The binder covered a patch of loops and adjoining helices on the lichenan-specific phosphotransferase enzyme IIB component from Listeria, a surface that mixes exposed hydrophobic side chains with small polar residues and a few charges. The starting design was a helical minibinder of 82 residues.

Target sequence: MKKIMLICSAGMSSSLLVKKMLEASSKRGLDTEVLAVAEADVHKHVQNTDAVLLAPQVRFLAKNLKRKLEPQGIPVEIIDSIDFGTMDGDKVLNQAINMMQADN

Starting binder sequence: SKKEELKRAYEDIKSKLIKFGSPAAYFIIDMHREVVKVFVKGERDNLIELIDEKEKYLKRANLKKKIKELSEEFLRILKKLM

Computed backbone of the complex, before any changes:
Amino acid sequence: MKKIMLICSAGMSSSLLVKKMLEASSKRGLDTEVLAVAEADVHKHVQNTDAVLLAPQVRFLAKNLKRKLEPQGIPVEIIDSIDFGTMDGDKVLNQAINMMQADN
Amino acid sequence: SKKEELKRAYEDIKSKLIKFGSPAAYFIIDMHREVVKVFVKGERDNLIELIDEKEKYLKRANLKKKIKELSEEFLRILKKLM
């Protein structure tokens, strides 16, 4: 089970994207879990997280999140606005998979 | 106040965008909400970063004409209030 945290501003677009990612994971037979998390709750989930995706609406959090999480072996990347805005669950899921495969 | 004026613009534009019921409309609504939050808090550097992100998105995205017009209207109102 690989666990992906999507850090978001809590809205309808984040919930829809998570749904699309889970649908893509299921179609591909992947054992992945995706959880949308507000910034304030990140600390509650860090110990169980394999990769962090940051919504572009809160991209200004990236510097601090990378400083905190990357030393713990948790890769952090910002989701491309086109992929988010089109709800491209396959592309965003691929991004997360590539993050977890790079140099691990 | 400028804060209240931006909040009213947000709600007005949201009411028009939400009727499209599309992923792009929801994404834009959520981005506008984050802009309002950052503006109200006075976080100028974060605001500038969000404006840059929105402008890059508007240039790259293939949006329905009316959705793009509403998103640009919000940006014009925001820049006037800054």

All structures and changes in binding described here were computed, not measured. Each design was made from, and compared with, the best one up to that point, called the working design. Residues belong to the binder unless marked as the target's. In the starting model, binder helix 2 ran past target Ala10 to Ser13, Pro56 to Phe60 and Phe84 to Met87, while helix 3 met target Arg59, Phe60 and Asp80 to Ile82.

The first design was p.Asp30Tyr/p.Asn46Phe. Asp30, in helix 2, lay against target Gly11 and hydrogen-bonded to the backbone and side chain of target Ser13; Asn46, in helix 3, touched target Phe60. Predicted affinity was far lower than that of the starting design, which was retained. The variant could not be placed reliably on the target, so its contacts were unknown. A bulky ring probably could not replace a small hydrogen-bond acceptor so near the target backbone, although Phe46 may have contributed.

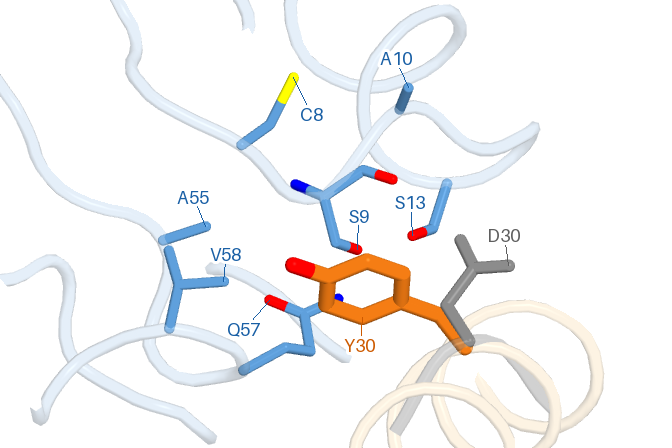
Close-up of p.Asp30Tyr laid onto the earlier design's pose, with the old side chain in gray, the new one in orange and target residues, including Ser9, Ser13 and Gln57, in blue. In every panel, a dashed line is a polar contact in that particular model; the text goes by what most predictions agree on, which may be fewer bonds.

In p.Glu34Val/p.Glu49Trp, two acidic residues became hydrophobic. Glu34, in helix 2, had contacted target Gln57, Val58 and Phe60, and Glu49, in helix 3, had touched target Phe60 and formed a salt bridge with target Arg59. The pair was notable for greatly impairing modelled binding, and was dropped. No dependable arrangement of the complex emerged. Loss of the charge pairing was a plausible cause, but could not be separated from the change at position 34.

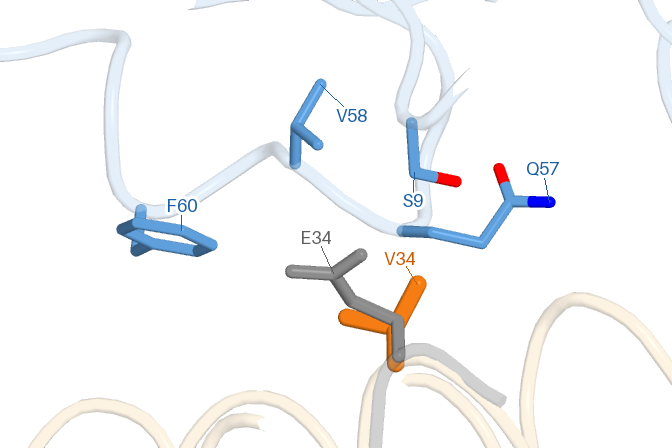
Close-up of p.Glu34Val with target Ser9, Gln57, Val58 and Phe60.

Design p.Arg33Met/p.Val38Leu altered helix 2, where Arg33 hydrogen-bonded to the backbone of target Ala10 and Val38 touched target Phe60. Upon these substitutions, the complex was predicted to form more readily, and this became the working design. Met33 rested against target Ala10 without the hydrogen bond, and Leu38 met target Phe60, which Leu50 no longer touched. The longer leucine may have covered the aromatic ring better, and methionine may have suited the small nonpolar alanine, but neither substitution was tested alone.

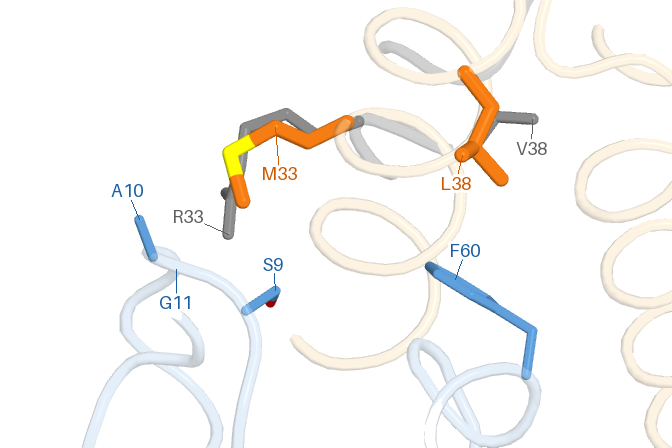
Close-up of p.Arg33Met/p.Val38Leu with target Ser9, Ala10, Gly11 and Phe60.

Design p.Arg8Lys/p.Tyr57Phe combined two conservative changes. Arg8, in helix 1, had no persistent contact with the target, whereas Tyr57, in helix 3, lay against target Ser81 and Ile82. The substitutions reduced predicted affinity and were not kept. Lys8 likewise stayed out of the interface, while Phe57 preserved the tyrosine's contacts and added target Gly85. The contacts therefore did not explain the decline, though the hydroxyl may have suited this partly polar site.

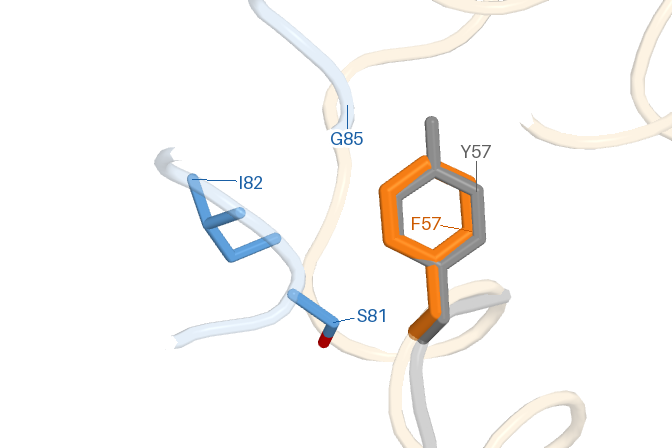
Close-up of p.Tyr57Phe with target Ser81, Ile82 and Gly85.

Next came p.Phe27Glu/p.Glu53Gln. Phe27, in helix 2, sat among target Pro56, Gln57, Ser81, Phe84 and Gly85. Glu53, in helix 3, touched target Pro56, formed a salt bridge with target Arg59 and hydrogen-bonded to target Ser81. For this variant, binding was expected to be much weaker than the working design's, and it was set aside. Its position on the target was uncertain. Putting a carboxylate into a largely nonpolar site while neutralizing a partner of target Arg59 could have been costly on both counts.

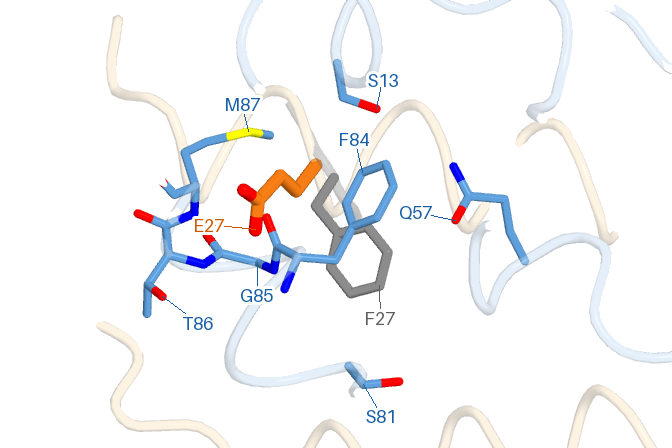
Close-up of p.Phe27Glu laid onto the earlier design's pose, with target Gln57, Ser81, Phe84 and Gly85.

Design p.Ala24Leu/p.Phe27Thr replaced the same phenylalanine together with Ala24, a helix 2 residue whose backbone hydrogen-bonded to that of target Gly85. Computed affinity was far lower, and the working design stood. The model gave no trustworthy contacts. Threonine was probably too small to fill the space left by the ring, and leucine may have hindered the close approach of the two backbones.

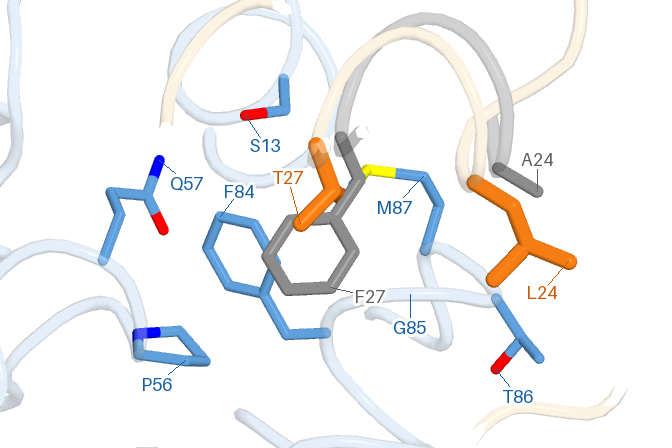
Close-up of p.Ala24Leu/p.Phe27Thr with target Pro56, Gln57, Phe84, Gly85 and Met87.

In p.Pro23Tyr/p.Ala61Val, both side chains grew. Pro23, early in helix 2, had rested on target Thr86 and Met87, and the loop residue Ala61 had only grazed target Ile82. The combination was of interest because it severely impaired predicted binding; it was not carried forward. Tyr23 hydrogen-bonded to the backbone of target Ser13 and Phe84 and touched target Leu16 and Gly85 to Met87, while Val61 met target Ile82 and Thr86. Tyr57 gained a hydrogen bond to the backbone of target Gly85, but Ala24 lost its own, Phe27 lost target Ser81 and Glu49 lost target Phe60. The added bulk seemed to have shifted the binder, creating new contacts at the expense of more useful ones.

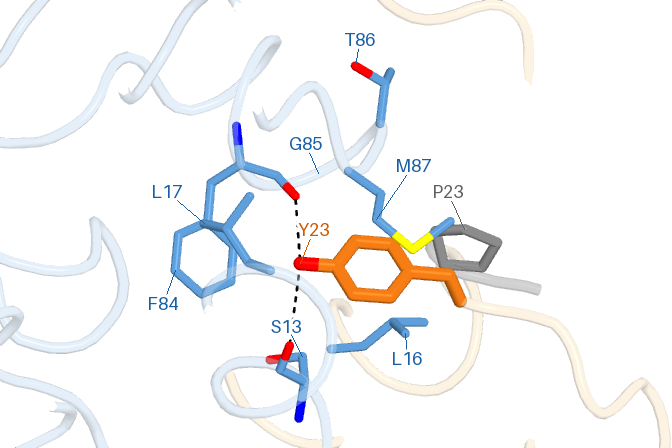
Close-up of p.Pro23Tyr with target Ser13, Leu16 and Phe84 to Met87.

Design p.Asp30Gln/p.Glu49Met exchanged two carboxylates for neutral groups. In the working design, Asp30 hydrogen-bonded to the backbone of target Met12 and Ser13 and to the serine's side chain, and Glu49 paired with target Arg59. With these changes, the complex was predicted to form far less readily, and both were discarded. Gln30 hydrogen-bonded to target Gln57 instead, while Met49 still lay against target Arg59 and Phe60 but made no salt bridge. Consecutive backbone NH groups are a favorable site for an anion, which may explain why neither glutamine nor tyrosine appeared to stand in for aspartate.

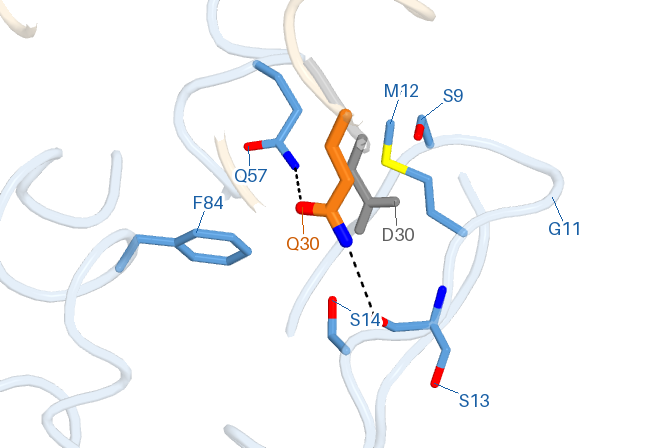
Close-up of p.Asp30Gln with target Gly11, Met12, Ser13 and Gln57.

Design p.Phe27Ile/p.Asn46Glu changed the ring lying among target Pro56, Phe84 and their neighbors, and the asparagine beside target Phe60. The substitutions sharply reduced modelled affinity and were not adopted. No binding geometry could be assigned with confidence. Taken with the glutamate and threonine variants, this suggested that position 27 needed a large, flat side chain as well as hydrophobicity, although each of those designs carried a second substitution.

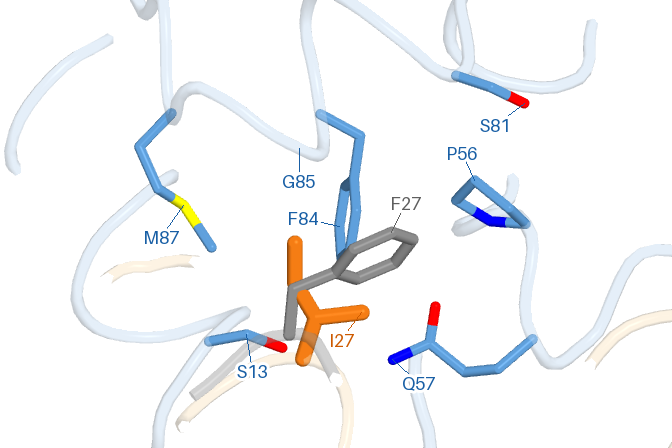
Close-up of p.Phe27Ile with target Pro56, Gln57, Ser81, Phe84 and Gly85.

In p.Glu34His/p.Tyr57Ser, the glutamate being replaced touched target Val58 and Phe60, and the tyrosine touched target Ser81 and Ile82. Binding was expected to be far weaker than that of the working design, which remained in place. The variant had no well-defined position on the target. Serine presumably left target Ile82 uncovered, and histidine may have fitted poorly at position 34, but their shares were unknown.

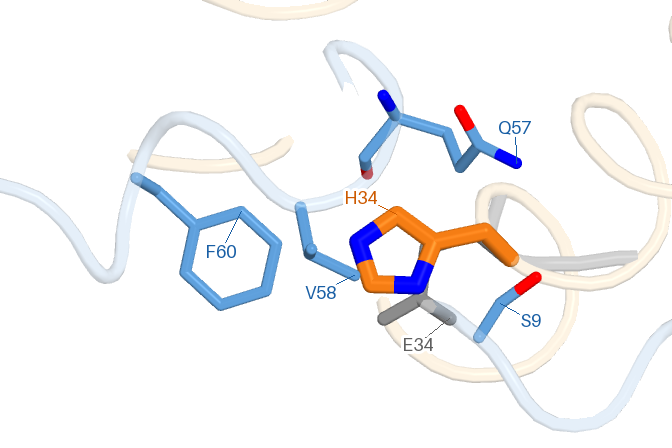
Close-up of p.Glu34His laid onto the earlier design's pose, with target Ser9, Gln57, Val58 and Phe60.

Design p.Gly21Asn/p.Val35Ile involved Gly21, in the loop before helix 2, and Val35, within that helix; neither made lasting contact with the target. Predicted affinity was higher, and both substitutions joined Met33 and Leu38 in the working design. The new residues did not engage the target either, and elsewhere Pro23 lost contact with target Thr86, as did Glu53 with target Pro56. The contacts offered no explanation for the gain. An indirect effect on the loop's shape or the packing of the helices was possible.

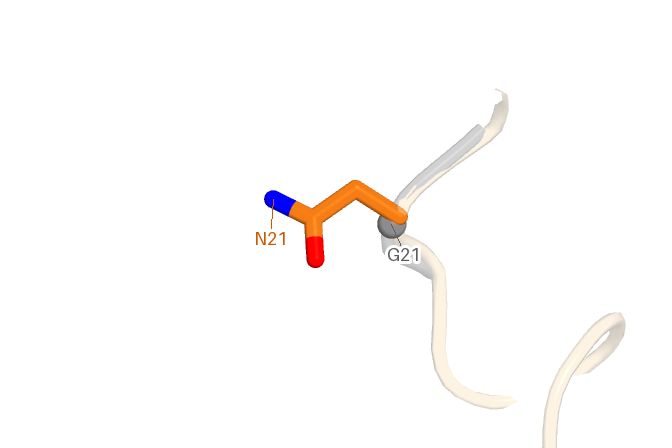
Close-up of p.Gly21Asn, with no target residue near enough to be drawn.

Design p.Lys14Met/p.Tyr57Glu paired a change at Lys14, a helix 1 residue without a regular target partner, with replacement of the tyrosine on target Ser81 and Ile82. It merited attention because computed binding was greatly impaired, and it was not retained. The complex was too uncertain for contacts to be read. A charged group probably made a poor substitute for an aromatic ring against target Ile82, although an effect of Met14 was not excluded.

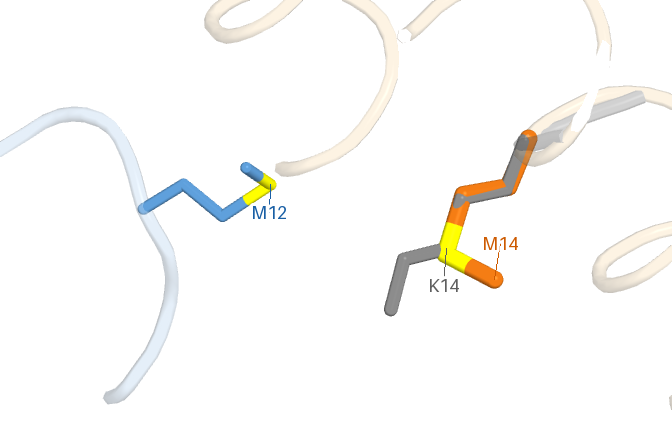
Close-up of p.Lys14Met laid onto the earlier design's pose, with target Met12.

Design p.Tyr26Pro/p.Tyr57Ile replaced that tyrosine again, along with Tyr26 of helix 2, which lay over target Met12 and Ser13. Upon substitution, the complex was predicted to form much less readily, leaving the working design unchanged. Pro26 touched the same target residues, but Ile57 kept only target Ser81. Ile18 lost target Met12 and Phe27 lost target Ser81, while Pro23 gained target Thr86 and Asp30 gained target Gln57. Proline, which lacks a backbone NH, may have distorted the helix, and isoleucine apparently lacked the reach of the ring.

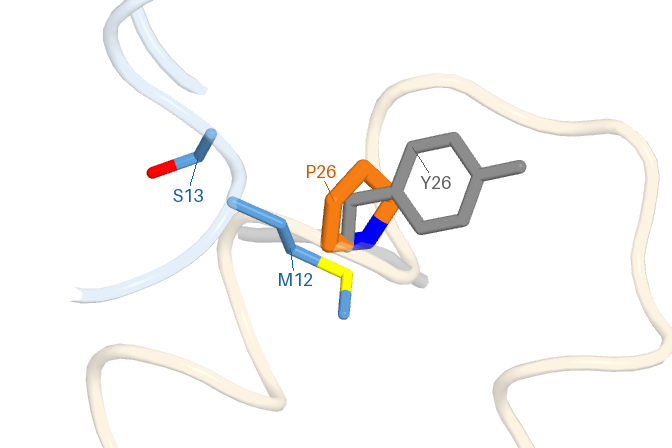
Close-up of p.Tyr26Pro with target Met12 and Ser13.

In p.Glu73Asp/p.Arg76Lys, two helix 4 residues with no sustained target contact were exchanged for others of like charge. The substitutions were about neutral with respect to predicted affinity and were not taken up. Asp73 and Lys76 also stayed clear of the target, which probably explained why these mild changes mattered so little.

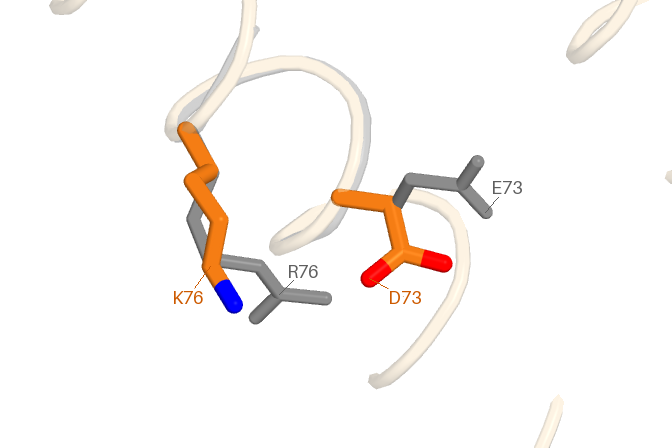
Close-up of p.Glu73Asp/p.Arg76Lys, with no target residue near enough to be drawn.

Design p.Ile18Met/p.Glu53His altered Ile18, which touched target Met12 from helix 1, and Glu53, the partner of target Arg59 and Ser81. For this variant, binding was expected to be weaker, and the working design was kept. Met18 still met target Met12, and His53 touched target Pro56 and hydrogen-bonded to target Arg59 and Ser81. However, neither position 53 nor Glu49 now formed a salt bridge with that arginine, and Asp30 no longer lay against target Met12. Hydrogen bonds alone seemed not to make up for the lost charge pairing.

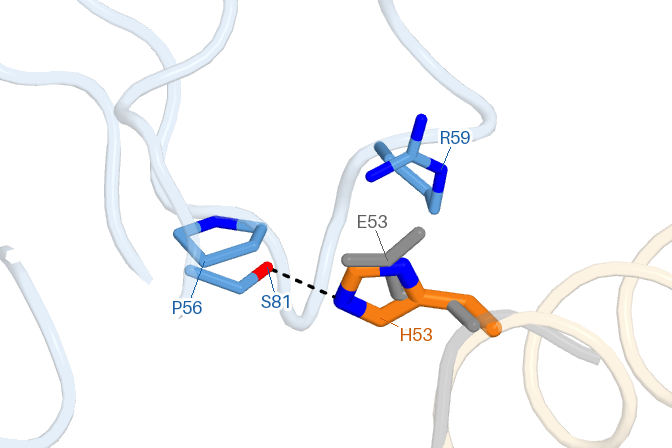
Close-up of p.Glu53His with target Pro56, Arg59 and Ser81.

Design p.Ile18Phe/p.Glu34Arg enlarged the residue beside target Met12 and reversed the charge of Glu34, which by then contacted target Ser9, Gln57 and Val58. Modelled affinity was far lower, and neither change was kept. Phe18 remained on target Met12, whereas Arg34 gave up the glutamate's contacts for a salt bridge with target Glu39. Glu53 gained target Pro56, but Ile29 and Asp30 no longer rested against target Met12, nor Glu49 against target Arg59. The ring may have crowded its neighbors, and the new salt bridge apparently did not repay what was lost.

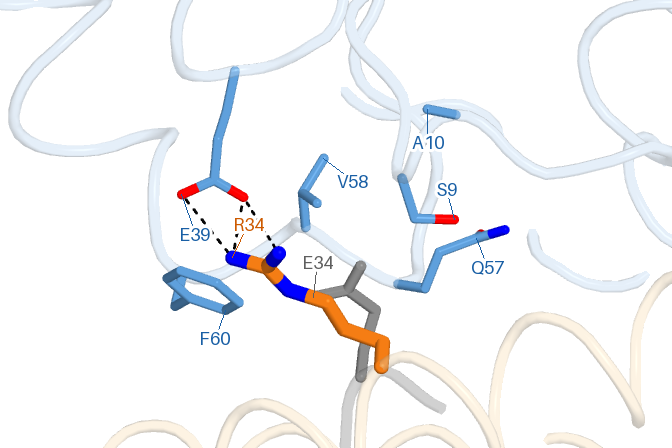
Close-up of p.Glu34Arg with target Ser9, Glu39, Gln57 and Val58.

The best design overall was p.Gly21Asn/p.Arg33Met/p.Val35Ile/p.Val38Leu. It was predicted to bind far better than the starting design, and its interface was modelled with confidence.

Final binder sequence: SKKEELKRAYEDIKSKLIKFNSPAAYFIIDMHMEIVKLFVKGERDNLIELIDEKEKYLKRANLKKKIKELSEEFLRILKKLM

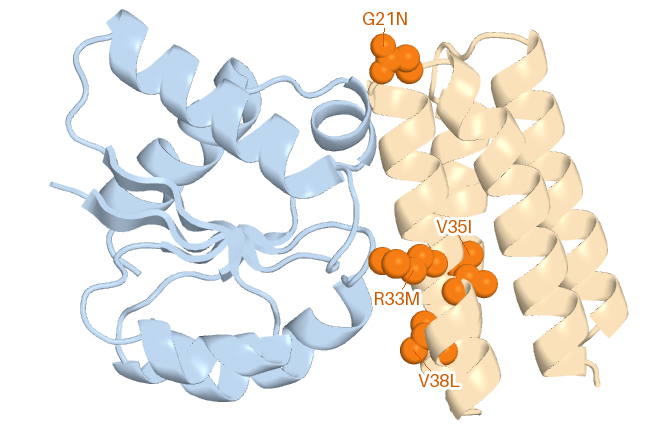
The whole final complex, with the target in pale blue, the binder in pale orange and the side chains that differ from the start as orange spheres.

Because substitutions came in pairs, the preferences of single positions remained inferences. The predictions favored phenylalanine at binder position 27, among target Pro56, Gln57, Ser81, Phe84 and Gly85, and tyrosine at 57, against target Ser81 and Ile82. They also favored aspartate at 30 for the backbone of target Met12 and Ser13, glutamate at 34 beside target Gln57 and Val58, and glutamates at 49 and 53 for target Arg59. Around this core, Ile18, Tyr26 and Ile29 covered target Met12, Leu38 and Asn46 met target Phe60, Leu50 touched target Gln57, and Arg60 paired with target Asp80. Compact residues at 23 and 24 appeared to preserve the backbone hydrogen bond to target Gly85.

The predictions disfavored removing the aromatic rings, neutralizing or reversing the interface carboxylates, placing proline at 26, and adding bulk at the start of helix 2, even where new contacts appeared. Predicted gains came with the core left intact and changes made around it: methionine at 33 with leucine at 38, and asparagine at 21 with isoleucine at 35.